The target was FAD assembly factor SdhE from Hyphomicrobiales: MDMESDAHTVRLRRLKFRAWHRGIREMDLIFGRFADARLAELDEADLAAFEVLLDEQDKDVFSWYCGEVPLPPEHDTPFFAKLRAFPVHQM

The starting antibody Fv, numbered sequentially along each chain, was: VH: EVQLVQSGAEVKKPGSSVKVSCKASGYNGIIPILHWVRQAPGQSLEWIGYIDFTLGLSDYNQKFKNRATLTVDNPTNTAYMELSSLRSEDTAFYYCVNFGYFSDYWGQGTLVTVSS VL: DIQLTQSPSTLSASVGDRVTITCRASESISDDGNNYLTWFQQKPGKAPKLLMYATDNLASGVPSRFSGSGSGTEFTLTISSLQPDDFATYYCQQDLDWITSFGQGTKVEVK

Modelled complex:
């Protein structure tokens, strides 16, 4: 089976690549370390939420993550709660 | 900090196989994405493939697809690259490498010599 | 697979020269406005060393005489004033969704 013939495989490969290629070190760690540890466990709702969040600008995501700016309703999801709870700097 | 430590040099006969190991240290239970790259003496860098331990994903340069196999042993945080049907042109330094966005971690390299 | 072609293959230069190396991709490597084109420097007997990432960003500890530019299929590495430490072989590399390739290299040697 070719790696590129499975749409789910392509999606996960793409998602982990995007998580590690933010361009801001702290965001790479937040998204990338979470993806390394949890991506295989995420259900469809969580995967979709992750993809939508990855489309946002890092400045905005970081301000929501830190609690400096209220989380927008479209990102107030179980996924975001998992992301915030993940121990990025204890790895 | 990540360190990638590879197995020692190998001397092989044509037609045989070689299996190079790469042990990651400094990780706290998460095995990174690892690439394998080789370089024959005086030649260019050549990508062999990558493996993602947590997703069970791998892919190969078409040139090596039928001869190379990338595997992992999760309990030991060790990756393996096996190359079969060896020929003299497979003589090269073989590297495991983690290509980070801001920094790379390269293994020390493993010289594989294929001679009759 | 994306092919990367560097030019020239070999370049003879003197200390103080401006050096330009070109890397051309067989298809666009732009990804959502980003170009994940990396440059490595390699000296004999050593593993490659990261020089630049994402086309135009200097890796840590790399002197400002190195610069990069390009997008899509055409990329350049420039050394504004060549120093003795810069005689080496330079490789471009692309990585898109973990599928990667290298250029054939450009050897910069003493004139």
């Amino acid at each position: 089976m070719d790696m590129e013939s499975d749409a789910h495989t392509v999606r996960l490969r793409r998602l982990k690549f995007r998580a590690w290629h933010r361009g801001i070190r702290e965001m790479d760690l937040i998204f990338g370390r979470f993806a390394d540890a949890r991506l295989a466990e995420l259900d469809e709702a969580d995967l979709a939420a992750f993809e939508v969040l990855l489309d946002e600008q890092d400045k905005d995501v970081f301000s929501w993550y830190c609690g400096e700016v209220p989380l927008p309703p479209e990102h107030d999801t179980p996924f975001f709660a998992k992301l915030r709870a993940f121990p990025v700097h204890q790895m | 900090e990540v360190q990638l430590v590879q197995s020692g040099a190998e001397v092989k006969k044509p037609g045989s196989s070689v299996k190079v190991s790469c042990k990651a240290s400094g990780y706290n239970g998460i095995i990174p994405i690892l690439h394998w790259v080789r370089q024959a003496p005086g030649q260019s860098l050549e990508w062999i493939g990558y493996i993602d331990f947590t997703l069970g994903l791998s892919d190969y340069n078409q040139k090596f697809k039928n001869r190379a196999t990338l595997t992992v042993d999760n309990p030991t945080n060790t990756a393996y690259m096996e190359l079969s049907s060896l020929r003299s042109e497979d003589t090269a330094f073989y590297y495991c490498v983690n290509f980070g966005y801001f920094s790379d971690y390269w293994g020390q390299g493993t010289l594989v010599t294929v001679s009759s | 697979d994306i092919q990367l072609t560097q030019s020239p293959s070999t370049l003879s230069a003197s200390v103080g020269d401006r050096v330009t190396i070109t890397c051309r991709a067989s298809e666009s490597i732009s990804d959502d406005g980003n170009n994940y084109l990396t440059w490595f420097q390699q000296k004999p007997g050593k593993a490659p060393k990261l020089l630049m990432y994402a086309t135009d960003n200097l890796a840590s500890g790399v002197p400002s005489r190195f610069s990069g530019s390009g997008s899509g299929t055409e990329f350049t590495l420039t050394i504004s004033s060549l120093q003795p430490d810069d005689f080496a072989t330079y490789y471009c590399q692309q990585d898109l969704d973990w599928i990667t390739s290298f250029g054939q290299g450009t050897k910069v040697e003493v004139k």

All structures and binding outcomes described here were predicted by computation rather than measured.

## Design 1

Relative to the starting baseline, heavy I31->S/Y101->N was predicted to strengthen the association with the target. Heavy I31 had made no lasting contact, whereas the serine rested against target W20. Heavy Y101 had lain against target H21 and G23; the asparagine kept the H21 contact and hydrogen-bonded to target D28 and the backbone of R22. Small polar side chains appeared to suit these sites, although neither substitution was isolated. Both entered the baseline.

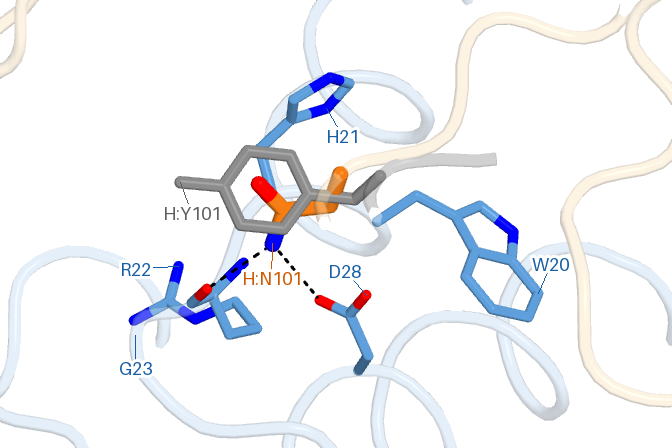
Heavy Y101->N is shown with the old side chain in gray, the new one in orange, and target W20, H21, R22, G23 and D28 in blue. Dashes in these pictures mark polar contacts in a single prediction; the description keeps to bonds found in a majority of the models.

## Design 2

The computation for light D97->E/W98->R gave much weaker binding. In CDR-L3, light D97 had formed a salt bridge with target R14, while light W98 had contacted target R13, K16, F17, W20 and H21. The variant could not be placed reliably and was discarded. Replacing a broad aromatic ring with a positive charge beside basic residues was a plausible cause, though the longer glutamate may have contributed.

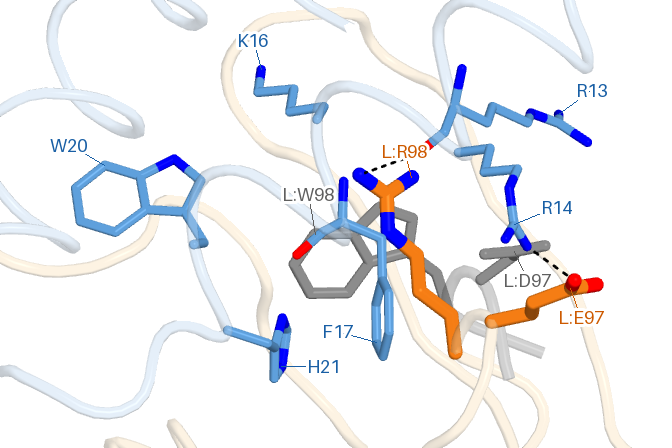
Light D97->E/W98->R is shown with target R13, R14, K16, F17, W20 and H21.

## Design 3

The variant carrying heavy N28->S/N101->R and light L96->F was expected to bind less tightly than the baseline. Heavy R101 retained the contacts with target H21 and R22 but lost the hydrogen bond to D28, despite its complementary charge. Heavy S28 loosened the contact with target M91, and light F96 only grazed target R14 and F17. A salt bridge from light D32 to target R14 also disappeared. None of the substitutions was kept.

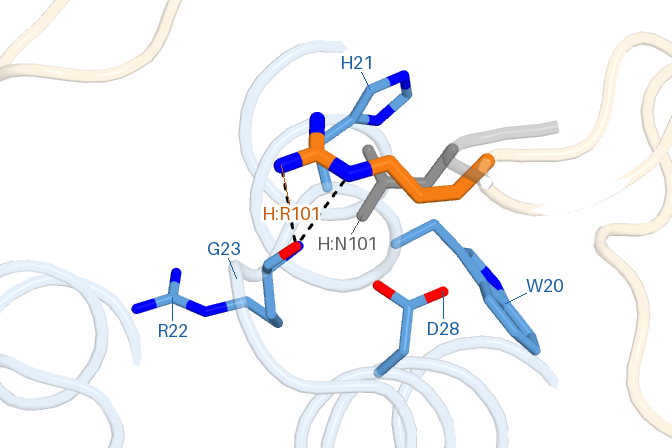
Heavy N101->R is shown with target H21, R22 and D28.

## Design 4

For heavy Y50->K, predicted binding was far weaker than that of the baseline. This CDR-H2 tyrosine had lain against target R13, and with lysine no dependable binding orientation emerged. The loss of the ring and repulsion from the arginine were both likely factors, and the tyrosine was retained.

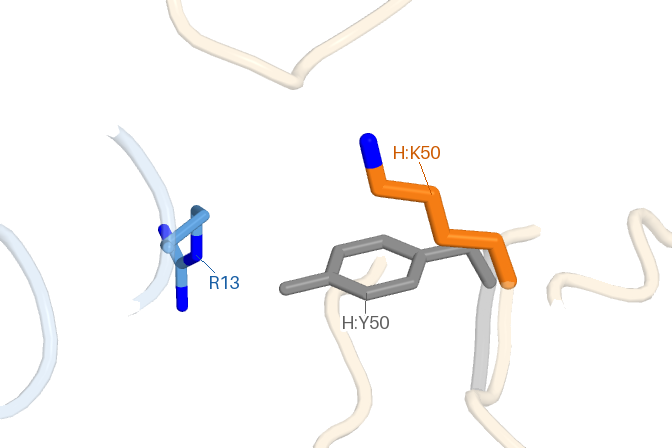
Heavy Y50->K is overlaid on the baseline pose beside target R13.

## Design 5

When heavy D59->V and light I99->M were introduced, modelled binding held roughly steady. Heavy position 59 exchanged its salt bridge with target R13 for contact with target E4, while light M99 packed against R13, which the isoleucine had only brushed. Some neighbouring contacts also lapsed, including that of light W98 with target R13. Gains and losses may have cancelled, and the baseline was unchanged.

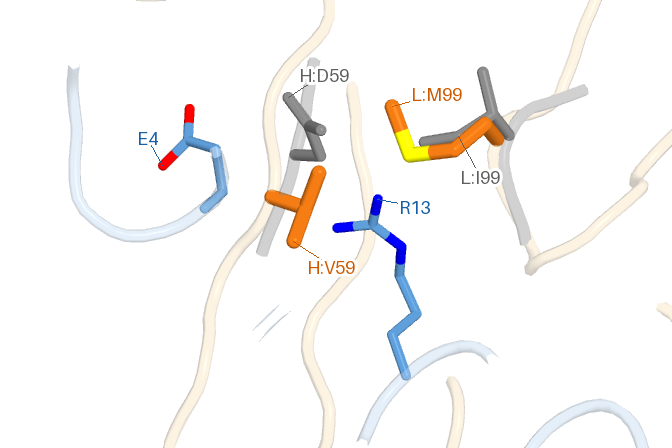
Heavy D59->V and light I99->M are shown with target E4 and R13.

## Design 6

With heavy L57->H, predicted binding deteriorated sharply. The CDR-H2 leucine had sat against target T9 and R13, and the variant yielded no trustworthy complex. A polar ring may have fitted the aliphatic portions of these helical residues poorly. The leucine stayed.

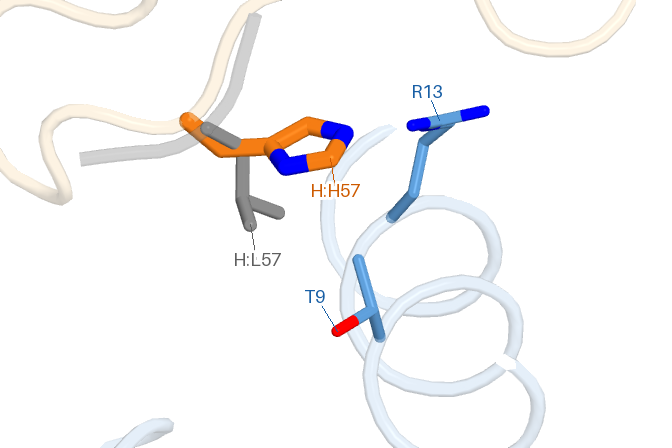
Heavy L57->H is overlaid on the baseline pose beside target T9 and R13.

## Design 7

Relative to the baseline, heavy S31->L/L55->Y greatly weakened the predicted association. Heavy S31 had contacted target W20, and heavy L55 had contacted target K16 and A40. Both replacements were larger, which suggested crowding, but without a reliable structure the effect could not be assigned to either. The design was set aside.

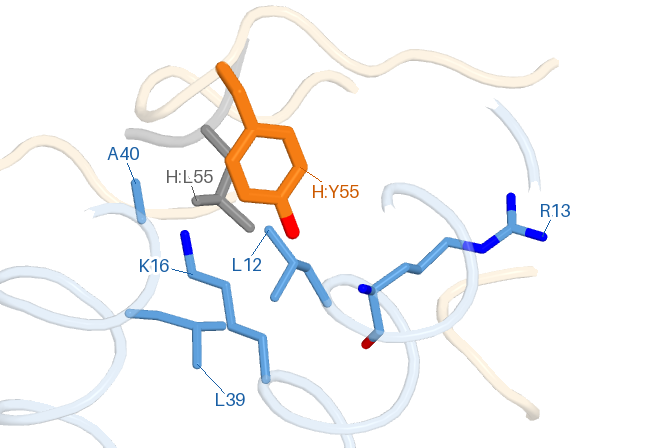
Heavy L55->Y is shown with target L12, R13, K16, L39 and A40.

## Design 8

Computed binding for heavy S31->M with light Y36->L was much weaker. Light Y36, in CDR-L1, had lain against target F17 and H21 and hydrogen-bonded to the H21 backbone. Leucine could not supply that bond, and methionine added bulk where heavy S31 had met target W20. The variant's placement was too uncertain to show which mattered, and neither was adopted.

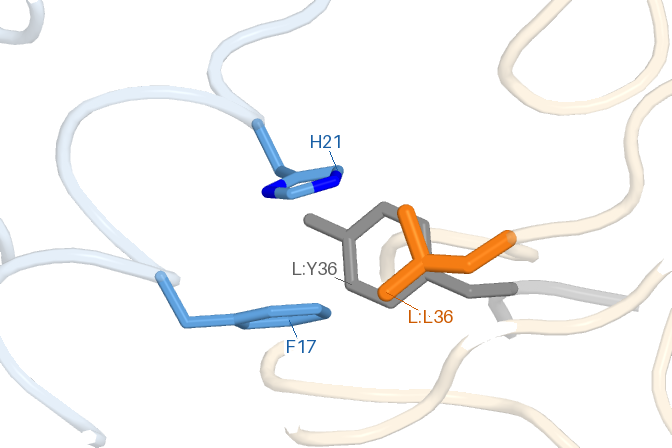
Light Y36->L is shown with target F17 and H21.

## Design 9

Taken alone, heavy P32->S was expected to make binding far tighter than that of the baseline. The CDR-H1 proline had simply rested against target D36. Serine preserved that contact, hydrogen-bonded to target K16 and D36, and also bonded to D36 through its own backbone. Proline has neither a hydroxyl nor a backbone amide hydrogen, so the gain probably came from fitting a compact hydrogen-bonding residue against this charged pair. The design became the baseline.

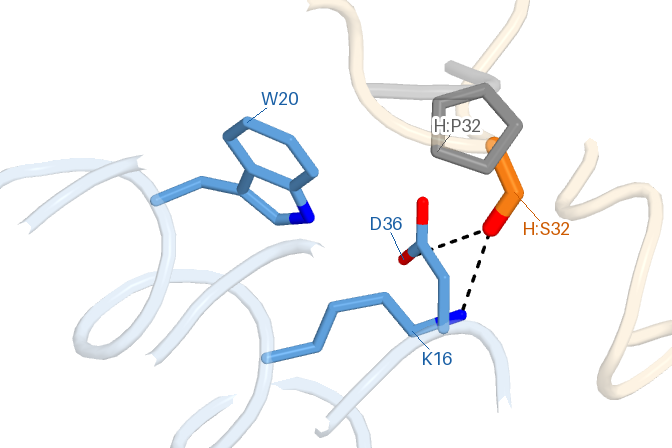
Heavy P32->S is shown with target K16, W20 and D36.

## Design 10

For light D31->L/Y36->I/L96->G, predicted binding was on par with that of the baseline. Light position 31 lost its salt bridge to target R14, light I36 kept target F17 but no longer reached H21, and light G96 scarcely met F17. The contacts did not explain why these losses were tolerated. The substitutions were not carried forward.

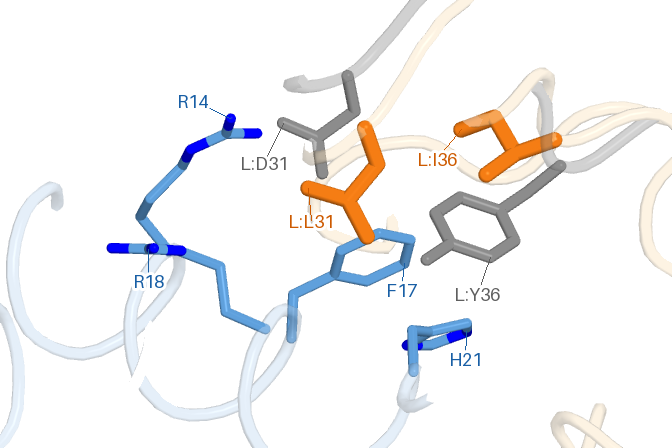
Light D31->L/Y36->I is shown with target R14, F17, R18 and H21.

## Design 11

When heavy S32->Y and light D32->P were introduced, modelled binding declined. Heavy Y32 still touched target D36 but lacked the serine's hydrogen bonds to K16 and D36. Light position 32 had no persistent contact before or after. The lost bonds offered the simpler explanation, although proline might also have altered CDR-L1. The baseline was retained.

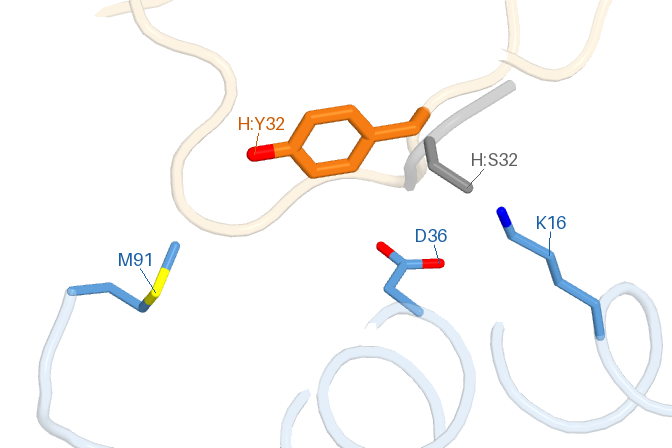
Heavy S32->Y is shown with target K16, D36 and M91.

## Design 12

With heavy F102->W, predicted binding remained essentially unchanged. The CDR-H3 phenylalanine had covered target I24, R25 and D28. Tryptophan extended this to target G23 and hydrogen-bonded to D28, as its indole nitrogen allows. The extra contacts brought no evident benefit, and the design did not replace the baseline.

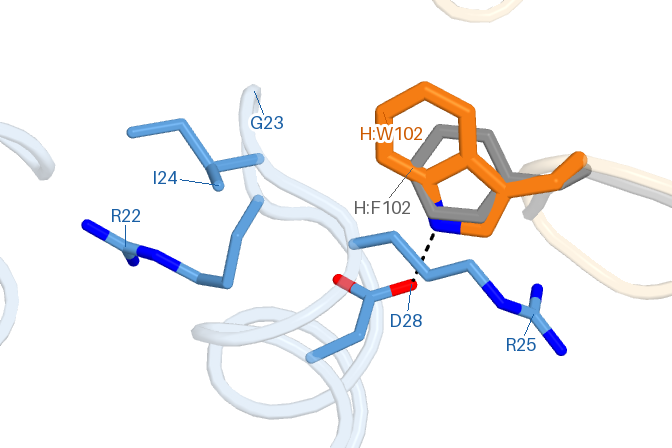
Heavy F102->W is shown with target G23, I24, R25 and D28.

## Design 13

Relative to the baseline, heavy Y50->R/F102->M severely weakened the computed association. Heavy R50 placed a positive charge close to target R13, and heavy M102 gave up the contacts with target I24, R25 and D28, only skimming R22 and G23. The antibody also shifted on the target. Repulsion would agree with the earlier lysine result at heavy position 50, but lost aromatic packing could also have been responsible. Both substitutions were dropped.

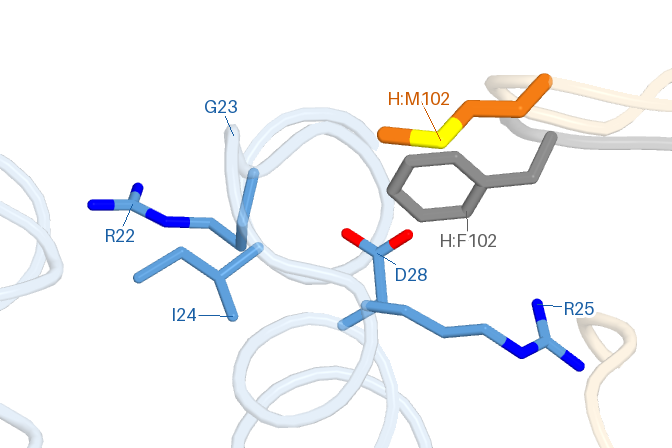
Heavy F102->M is shown with target R22, G23, I24, R25 and D28.

## Design 14

The computation for heavy T54->N/N101->Y indicated much weaker binding. Heavy position 54 traded its hydrogen bond to target K16 for one to the backbone of target D36. The restored heavy Y101 lay against target H21 and G23 without the asparagine's bonds to R22 and D28. This was consistent with a preference for asparagine there, though the two effects were not separated. The baseline stood.

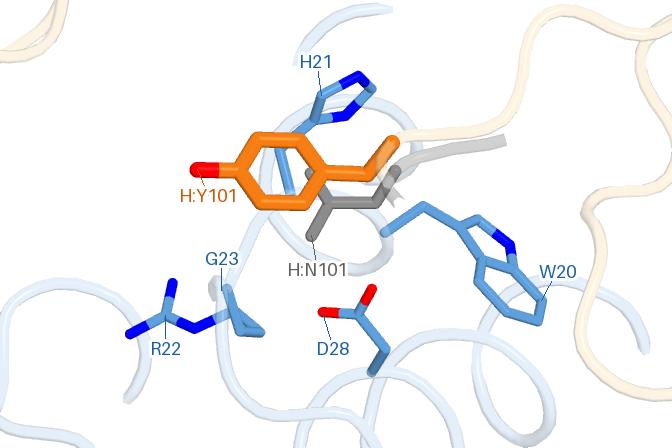
Heavy N101->Y is shown with target H21, R22, G23 and D28.

## Design 15

The variant carrying heavy I30->T/F102->W and light D32->Y was expected to bind more tightly than the baseline. Light D32 had lacked a stable contact, whereas the tyrosine hydrogen-bonded to target R14 and packed against F17 and R18. Heavy W102 again bonded to target D28, and heavy position 30 remained at the fringe of target W20 and D36. Because the tryptophan alone had been neutral, the tyrosine was a plausible contributor, but a joint effect could not be excluded. All three entered the baseline.

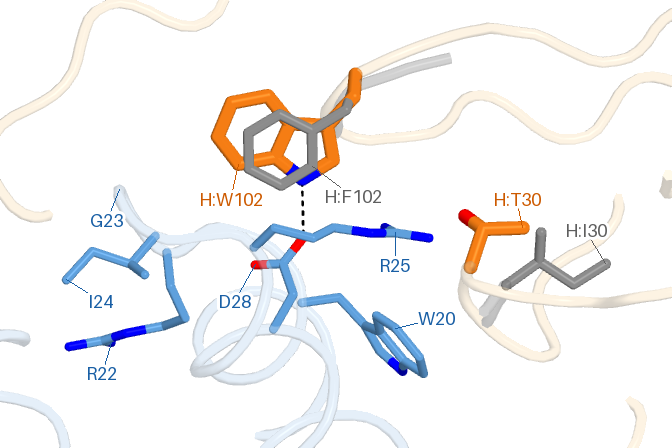
Heavy I30->T/F102->W is shown with target W20, G23, I24, R25, D28 and D36.

## Design 16

For heavy S31->D, predicted binding was weaker than that of the baseline. Aspartate still met target W20, but the adjacent heavy S32 lost its hydrogen bonds to target D36, and heavy I33 lost contact with target K16. A carboxylate near the acidic D36 may have disturbed the loop. The serine was kept.

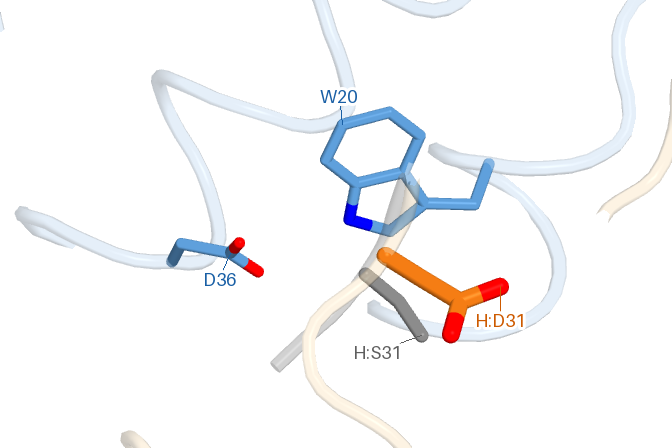
Heavy S31->D is shown with target W20 and D36.

## Design 17

When light D97->R was introduced, modelled binding declined steeply. The salt bridge to target R14 gave way to a close approach of like charges, although the arginine packed against target R14 and F17. Heavy N101 also lost its bond to target D28. Charge reversal probably outweighed the hydrogen bonds gained elsewhere, and the aspartate remained.

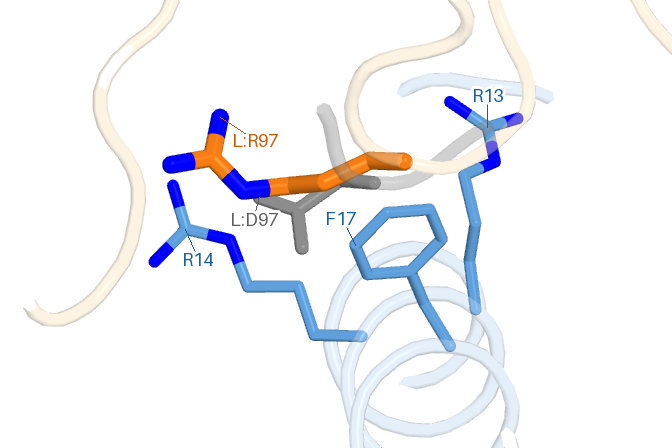
Light D97->R is shown with target R13, R14 and F17.

## Design 18

With heavy S32->N, predicted binding stayed about the same. Asparagine kept the hydrogen bond to target K16 and the bond from its own backbone to target D36, while packing replaced the serine's side-chain bond to D36. Another compact polar residue thus appeared acceptable here, but the baseline was not changed.

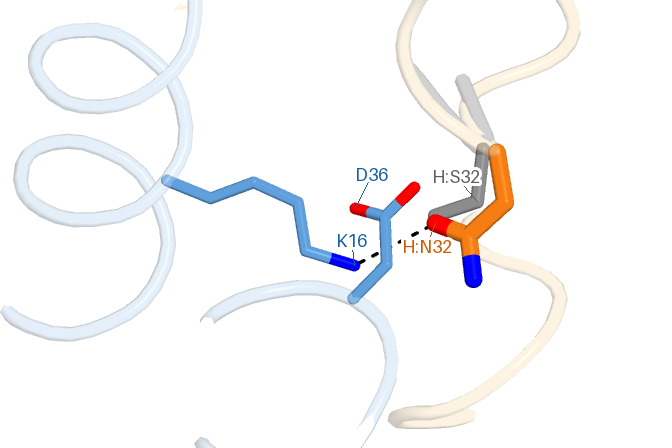
Heavy S32->N is shown with target K16 and D36.

## The final design and the preferences of SdhE

Design 15 was the best overall and was predicted to bind far more strongly than the starting antibody. It carried heavy I30->T/I31->S/P32->S/Y101->N/F102->W and light D32->Y, and its interface was modelled with confidence.

Its sequence was: VH: EVQLVQSGAEVKKPGSSVKVSCKASGYNGTSSILHWVRQAPGQSLEWIGYIDFTLGLSDYNQKFKNRATLTVDNPTNTAYMELSSLRSEDTAFYYCVNFGNWSDYWGQGTLVTVSS VL: DIQLTQSPSTLSASVGDRVTITCRASESISDYGNNYLTWFQQKPGKAPKLLMYATDNLASGVPSRFSGSGSGTEFTLTISSLQPDDFATYYCQQDLDWITSFGQGTKVEVK

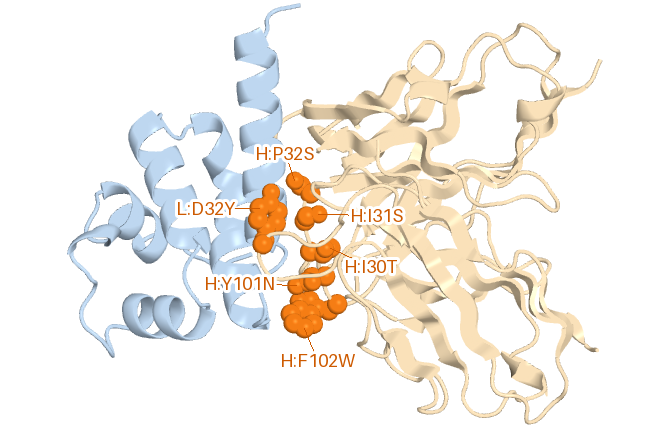
The final complex is shown with the target in pale blue, the antibody in pale orange, and side chains that differ from the start as orange spheres.

Around target K16, W20 and D36, the predictions favored small, uncharged polar residues in CDR-H1: serine at heavy 31 and, most clearly, serine or asparagine at heavy 32. Along target H21 to D28, they favored a hydrogen-bonding asparagine at heavy 101 and either phenylalanine or tryptophan at heavy 102. The basic helix bearing target R13, R14 and K16, together with F17, was best matched by acidic and aromatic side chains, notably light D97, light W98, heavy Y50 and possibly light Y32, with heavy L55 and L57 supplying nonpolar packing.

Heavy D59 and light D31, Y36 and L96 appeared more negotiable, at least in some combinations. The predictions argued against positive charges facing target R13 and R14, an acid at heavy 31 and histidine at heavy 57. With less certainty, since those substitutions came in combination, they also disfavored bulkier side chains at heavy 31, 32, 55 and 101.